Scientist: The target is the bacterial Ktr system potassium uptake protein A.

Target sequence: MEQQIMIVGLGQFGMSLARTLSEKGAEVLAIDVRKDLVEEAAGFVTEALVMDATDEQQLSRLQPAKRDVVVCAIGEESRESSIVCTALLRQMGAPLVIARANQQMHERILRLVGAHQVINPEKEFGKRFAQRLIYRDVFPQTTLGDDLQLNEIRVQPGMVGKSLVDLALPKRFGVMVAAIRRSHDGRLVQPSPGEALKEGDHLVIVSEESAIPNLLKGV

Starting minibinder: RTRALKIILKNMVEEIVETDGNPEVSLDEVVRIFKDLLINIFGFSPSEAELFVRENEPDIRSIIKERRR

A model of the two together, with the target as the first chain:
């Protein structure tokens, strides 16, 4: 069964989201007041409508309660419309309302009017991009919980020729290696504890954020 | 616009009261946050925000009383 996803707001974030979800086989209903953006989305989404999503009667007709996910992707250009639309979607019984925020006050208000999740793509990207600028050998992947991250790091010169047993990464640095990406074919493989690490390989690691600089310095 | 603002107010009261399951939420906190929203996002003057809140205070009190039972 394909997910049914409603996306309100087709600025850069909303349009990219709509395109990517459609490419992955979701049924997407895309909405914006701007006709040119709706026409662009119509080329790849299931349905695209020119509509003012702050109009309760028009929005209700789209049956938000029957969608799997509703995303309010309205950005900084109309914080008022973002808040109104989010409140209406929640009142209409949408089971998962995700709203885009552009600043902390906006995020707090969106949660208060009923958003189940609030995202801030610029803030989230900025944090990950800063890590790339500071730690060039670290490729951030995801957060697993409040304290744990999944990251991919390039094998450091001090690791080359040593096994995971030799390096004792869990005891020395609080780092667990979940997989190794081989340089010669790019494949992810399960770590072999006794096998020597090679230049060009990447380690996929689970750790707290603070463990990464310690690891990079200590090997 | 007025109808949308009343929906927002109702949602805010309900979310503040129910966010932790059985929270006690002061009327003052709800009123403060909603006034800030009216002024900073919806362009109300402070006196307009105060009037709107006062006109809707009975509804706020009713929601809070019902949730505190």
């Amino acid at each position: 069964m394909e997910q049914q996803i409603m996306i309100v707001g087709l600025g850069q974030f909303g349009m990219s989201l709509a395109r990517t979800l459609s490419e992955k086989g979701a049924e997407v209903l895309a909405i914006d007041v701007r006709k040119d953006l709706v026409e662009e989305a119509a080329g790849f989404v299931t349905e695209a409508l020119v509509m003012d999503a702050t109009d309760e009667q028009q929005l209700s007709r789209l049956q938000p309660a029957k969608r799997d996910v509703v995303v309010c992707a309205i950005g900084e250009e109309s914080r008022e419309s973002s808040i109104v639309c989010t409140a209406l979607l929640r009142q209409m019984g949408a089971p998962l309302v995700i709203a885009r925020a552009n600043q902390q006050m906006h995020e707090r208000i969106l949660r208060l009017v009923g958003a189940h999740q609030v995202i801030n793509p610029e803030k989230e990207f900025g944090k990950r991009f800063a890590q790339r600028l500071i730690y060039r050998d670290v490729f951030p992947q995801t957060t697993l919980g409040d304290d744990l991250q999944l990251n991919e790091i390039r094998v450091q010169p001090g690791m080359v020729g040593k096994s995971l047993v030799d390096l004792a990464l869990p005891k020395r640095f609080g780092v667990m290696v979940a997989a190794i990406r081989r340089s010669h074919d790019g494949r992810l493989v399960q770590p072999s504890p006794g096998e020597a690490l090679k230049e060009g390989d990447h380690l996929v690691i689970v750790s707290e954020e603070s463990a990464i600089p310690n690891l990079l310095k200590g090997v | 616009r007025t109808r949308a603002l009343k929906i927002i107010l109702k949602n805010m009261v309900e979310e503040i009261v129910e966010t932790d399951g059985n929270p006690e939420v002061s009327l003052d906190e709800v009123v403060r946050i909603f006034k800030d929203l009216l002024i900073n996002i919806f362009g109300f003057s402070p006196s307009e925000a105060e009037l709107f809140v006062r006109e809707n205070e009975p509804d706020i009190r009713s929601i809070i009383k019902e949730r505190r039972r």

All structures and binding outcomes here are computed predictions, not experimental measurements.

What does T19E do in the binder's first helix?

Colleague: Predicted binding is essentially unchanged. Neither threonine nor glutamate holds a steady contact with the target. Elsewhere, binder I16 loses its packing against target L112, and binder R32 nears the similarly charged target R108. The starting design remains the parent, the design each trial must beat.

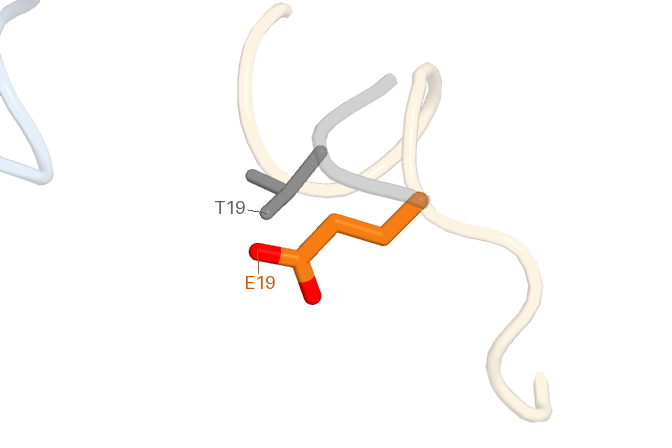
T19E, with the old side chain gray and the new one orange; target residues, otherwise blue, are too distant to be drawn. The close-ups each come from a single predicted structure, whose polar contacts are dashed; the text counts only contacts that most of the models share.

Scientist: What about N11F, in the same helix?

Colleague: Predicted affinity decreases. N11 hydrogen-bonds to the backbone of target A87 and V113, which a phenylalanine side chain cannot do. That may be the cause, though the variant cannot be placed reliably.

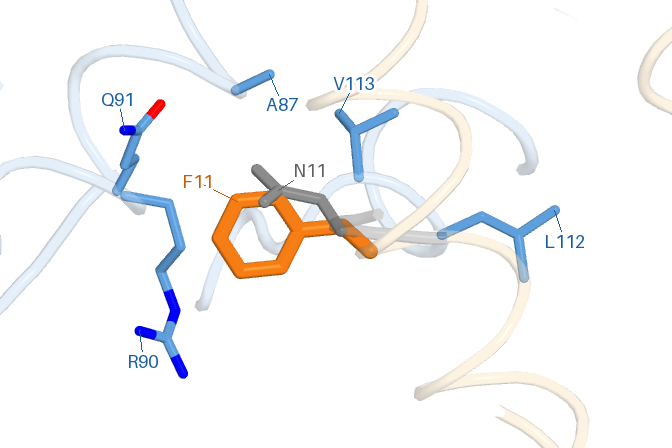
N11F beside target A87, R90, Q91 and V113.

Scientist: And I41M, in the second helix?

Colleague: It is expected to be a weaker binder. I41 rests against target R79, E80 and I83. Flexible methionine may fit less snugly than branched isoleucine, but its placement is uncertain.

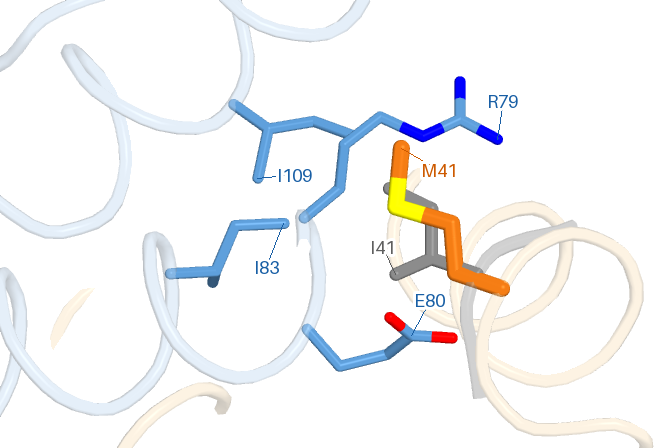
I41M with target R79, E80, I83 and I109.

Scientist: How does E15R+I16R+D36Y fare, spanning both helices?

Colleague: Predicted binding is improved, and this becomes the parent. D36 has no lasting contact, whereas Y36 lies against target M105 and I109, plausibly extending the hydrophobic interface. R15 gives up glutamate's salt bridge to target R90, putting like charges together, but gains a hydrogen bond to the backbone of target R111. R16 loses isoleucine's contact with target L112. This trial alone cannot divide the credit.

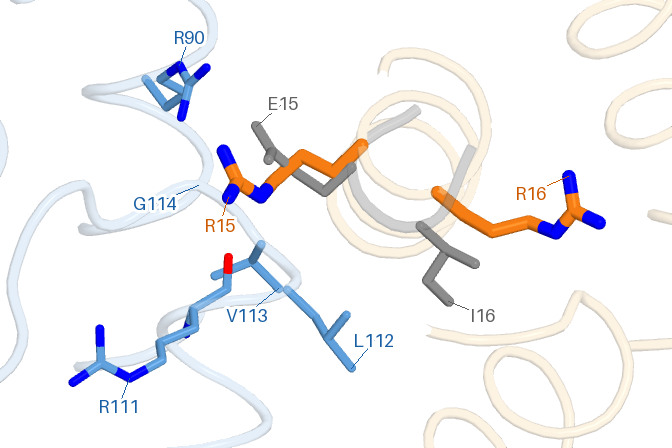
E15R and I16R near target R90, R111, L112 and G114.

Scientist: What happens with R3Q+A4L+E18R in the first helix?

Colleague: Predicted affinity decreases sharply. Q3 loses arginine's salt bridge to target E56. L4 keeps alanine's contact with target V84 and adds target L88, while position 18 stays unengaged. The lost charge pair or the extra bulk at position 4 could be responsible.

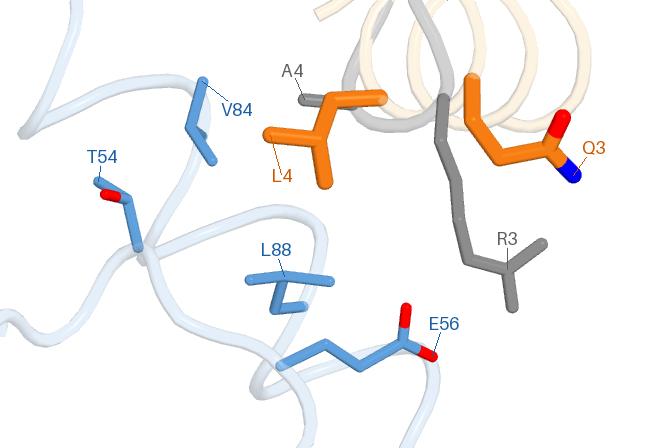
A4L and R3Q with target E56, V84 and L88.

Scientist: And I7Y+I33R+L37F, across both helices?

Colleague: That is far inferior by the score, with no dependable bound arrangement. In the parent, I7 touches target Q91, I33 meets target L112, and L37 meets target I83 and I109. Two aromatic rings and a charge may be too much for these aliphatic sites.

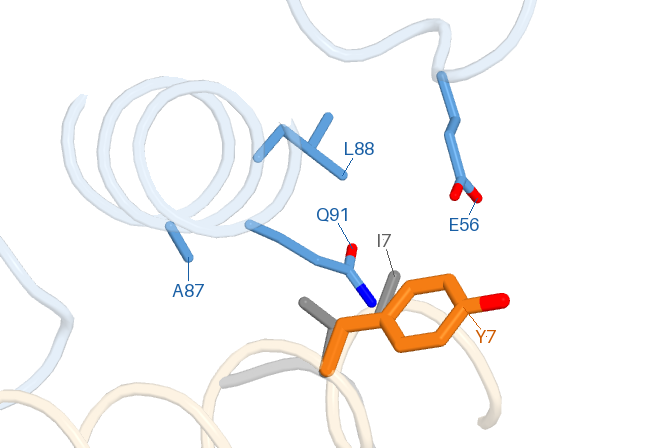
I7Y, superimposed on the parent's pose, near target E56, A87, L88 and Q91.

Scientist: What if Y36D restores the aspartate?

Colleague: Predicted binding is reduced. The contacts with target M105 and I109 vanish, and binder I41 loses target I83. This isolates a benefit of tyrosine, whose ring presumably covers that nonpolar patch better than a short, charged side chain.

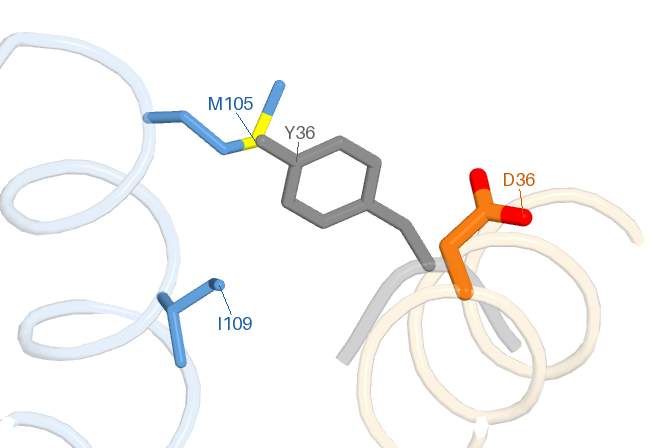
Y36D beside target M105 and I109.

Scientist: How about M12H+V25I+I33N, in both helices and the connecting loop?

Colleague: It is predicted to weaken binding greatly. In the parent, M12 and I33 converge on target L112, M12 also meets target V113, and V25 only grazes the target. The new contacts are uncertain, but polar replacements probably suit that hydrophobic cluster poorly.

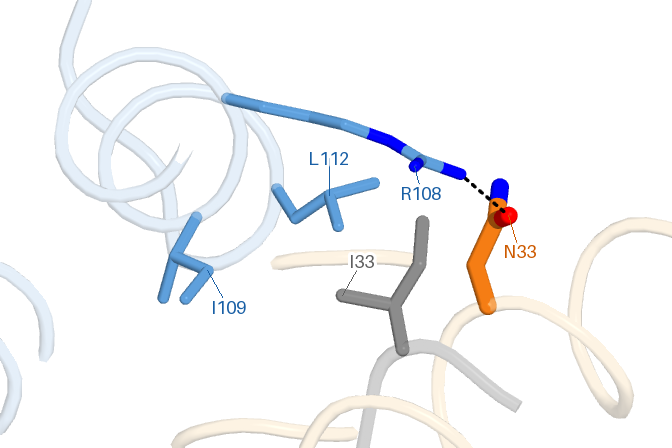
I33N with target R108, I109 and L112.

Scientist: What does E29H+I41Q+F42I do in the second helix?

Colleague: A much weaker binder is expected, without a trustworthy pose. E29 merely brushes target R108, whereas I41 and F42 together cover target R79, E80, I83 and V84. Making one polar and the other smaller may undo that packing.

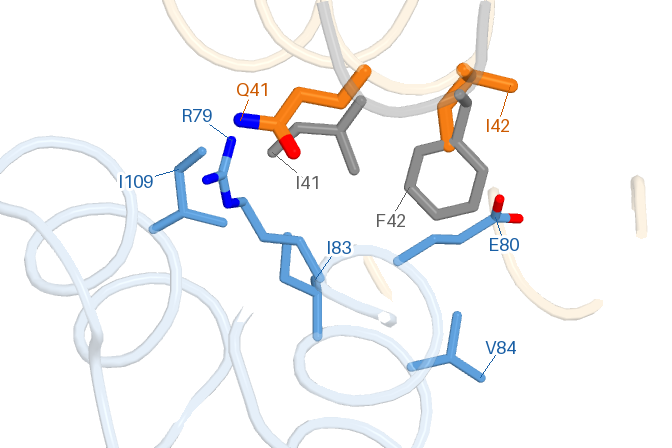
I41Q and F42I among target R79, E80, I83 and V84.

Scientist: And R15E+E29A+Y36D?

Colleague: Predicted binding is greatly reduced, and no clear pose emerges. This removes both the arginine that bonds to target R111's backbone and the tyrosine over target M105 and I109. Y36D alone costs less, suggesting that R15E, E29A or both add to the loss.

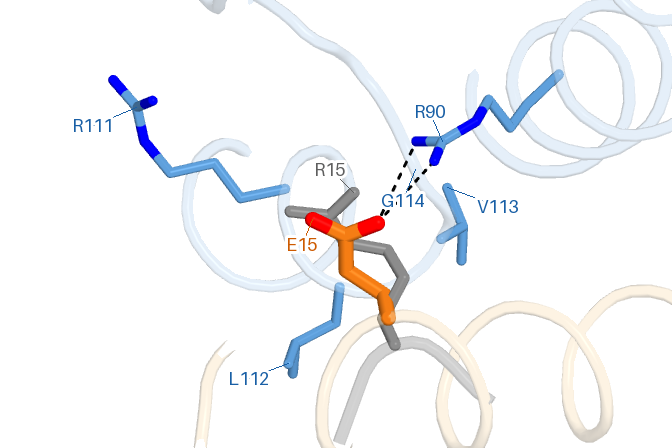
R15E near target R90, R111, L112 and G114.

Scientist: What about I33P, within the second helix?

Colleague: It is inferior by the score. Proline still touches target L112, but binder I8, R15 and I41 lose contact with target I83, G114 and R79, respectively. Lacking a backbone amide hydrogen, proline may distort the helix and shift the wider interface.

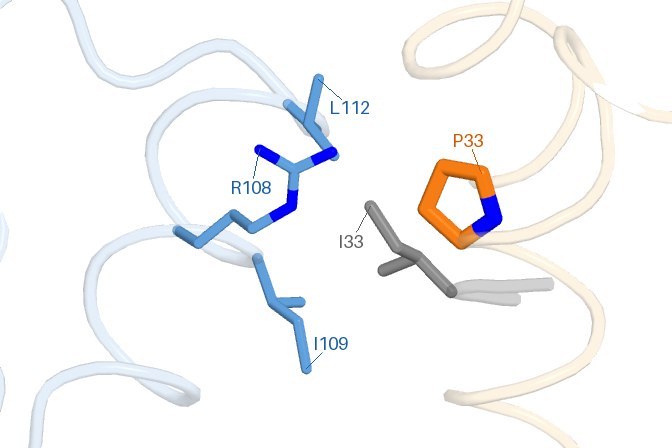
I33P beside target R108, I109 and L112.

Scientist: How does N11H+E18M+I33V compare?

Colleague: Predicted affinity decreases steeply, and the pose is unresolved. E18 has no steady partner in this parent, but N11 bonds to the target backbone and I33 meets target L112. Histidine may miss asparagine's geometry and valine may pack less fully; their effects cannot be separated.

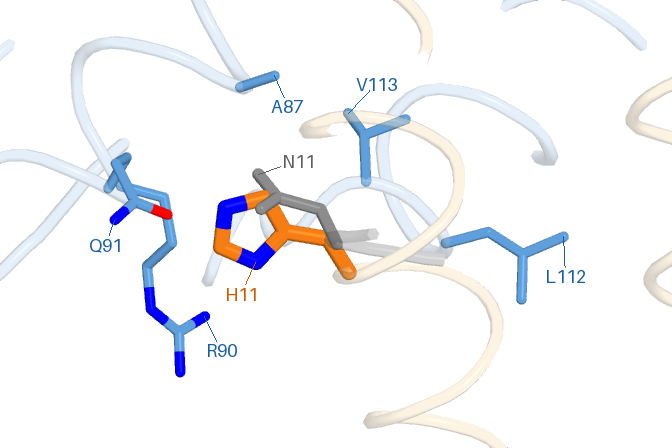
N11H with target A87, R90, Q91 and V113.

Scientist: What if R16I restores the isoleucine in the first helix?

Colleague: Predicted affinity increases, making this the parent. Neither residue contacts the target steadily, so the effect seems indirect. Neighbouring binder R15 gains a hydrogen bond to the backbone of target L112 while losing its packing against target G114. The earlier triple mutation apparently succeeds despite I16R.

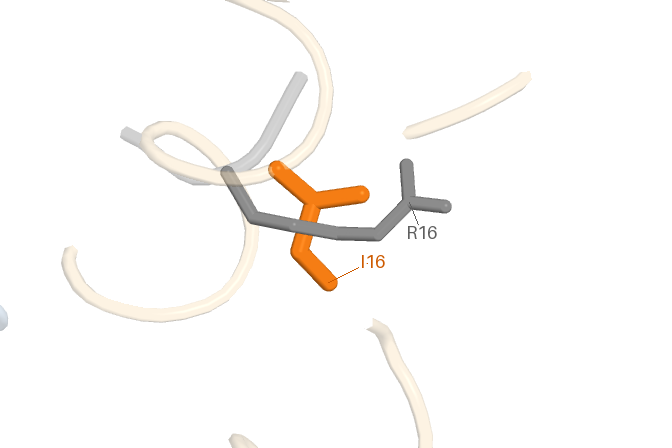
R16I, with no target residue near enough to draw.

Scientist: And I8S+Y36M+I41D, across both helices?

Colleague: It is expected to be a far weaker binder, with no reliable placement. I8 normally nestles against target I83, V84 and V113, and serine offers little nonpolar surface. Methionine replaces the ring over target M105 and I109, while D41 could be repelled by target E80. Any of these may contribute.

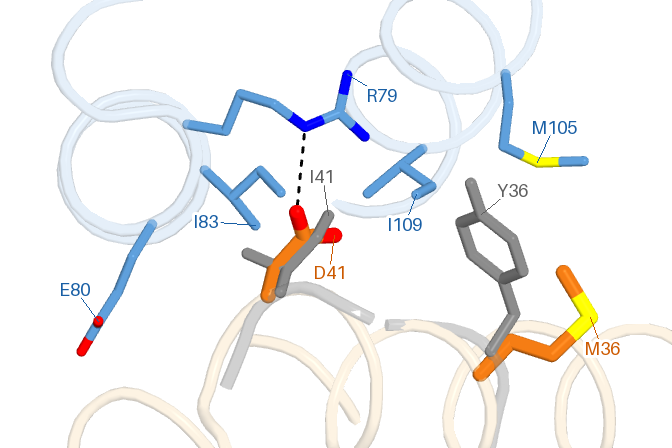
I41D and Y36M with target R79, E80, I83, M105 and I109.

Scientist: What does L37V do in the second helix?

Colleague: It is predicted to strengthen binding and is carried into the parent. Both leucine and valine touch target I109, so the contacts do not explain the gain. A smaller side chain may simply fit more easily.

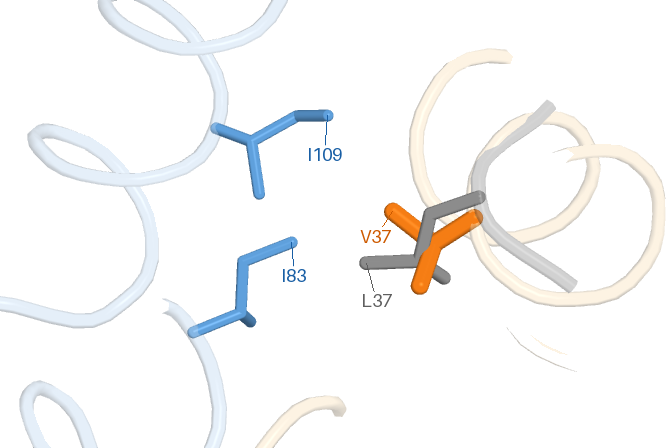
L37V beside target I83 and I109.

Scientist: How about N11Q?

Colleague: Predicted binding is sharply reduced. Glutamine keeps the hydrogen bond to target A87's backbone and leans against target R90 and V113, but loses the bond to the latter's backbone. Binder I33 also loses target R108. One extra methylene seems to stop the amide from bridging both backbone sites.

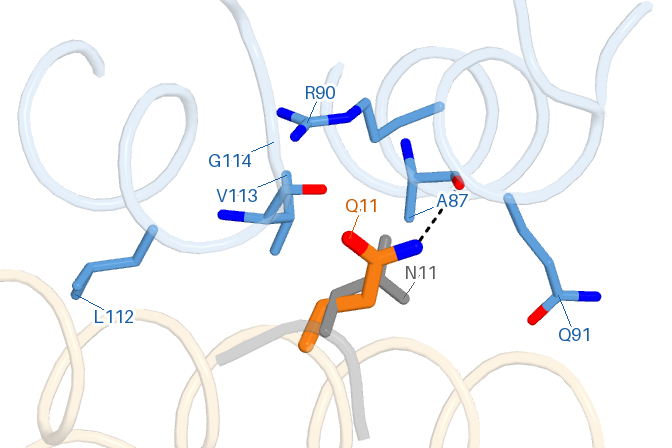
N11Q near target A87, R90, Q91 and V113.

Scientist: And E18D, in the first helix?

Colleague: It is far inferior by the score, so the parent stays. E18 now forms a salt bridge with target R90, which the shorter aspartate apparently cannot reach. Hydrogen bonds from binder R15 to target L112's backbone and from binder E24's backbone to target R108 also disappear. Binder R32 nears the like charge of target R108, and added packing by binder I8 and I16 does not compensate.

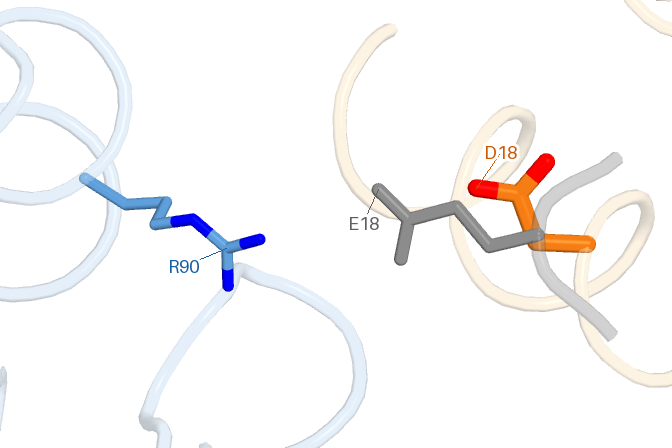
E18D beside target R90.

Scientist: Which design is best overall?

Colleague: The one carrying E15R+D36Y+L37V. It is expected to be a much stronger binder than the start, and its interface is confidently predicted.

Final sequence: RTRALKIILKNMVERIVETDGNPEVSLDEVVRIFKYVLINIFGFSPSEAELFVRENEPDIRSIIKERRR

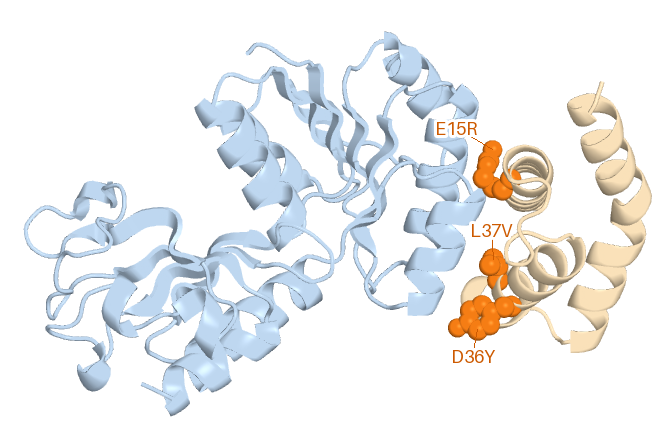
The final complex, with the target pale blue, the binder pale orange and side chains differing from the start as orange spheres.

Scientist: What does this target want from a binder?

Colleague: The predictions favor a closely fitted hydrophobic face. Binder I8, M12 and I33 cover target I83, L112 and V113, while binder I41 and F42 cover target R79, E80, I83 and V84. They also favor an aromatic ring at binder position 36, over target M105 and I109, with compact valine at 37 and isoleucine rather than arginine at 16.

Among polar contacts, reach appears decisive: asparagine at 11 bridges the backbone of target A87 and V113, and glutamate at 18 pairs with target R90. Binder R3 pairs with target E56 and binder R15 bonds to the target backbone, though neither is tested alone.

The predictions argue against replacing N11, shortening E18, swapping I41 for methionine or putting proline at 33. Less directly, the combined mutations warn against polar or charged side chains in the hydrophobic face.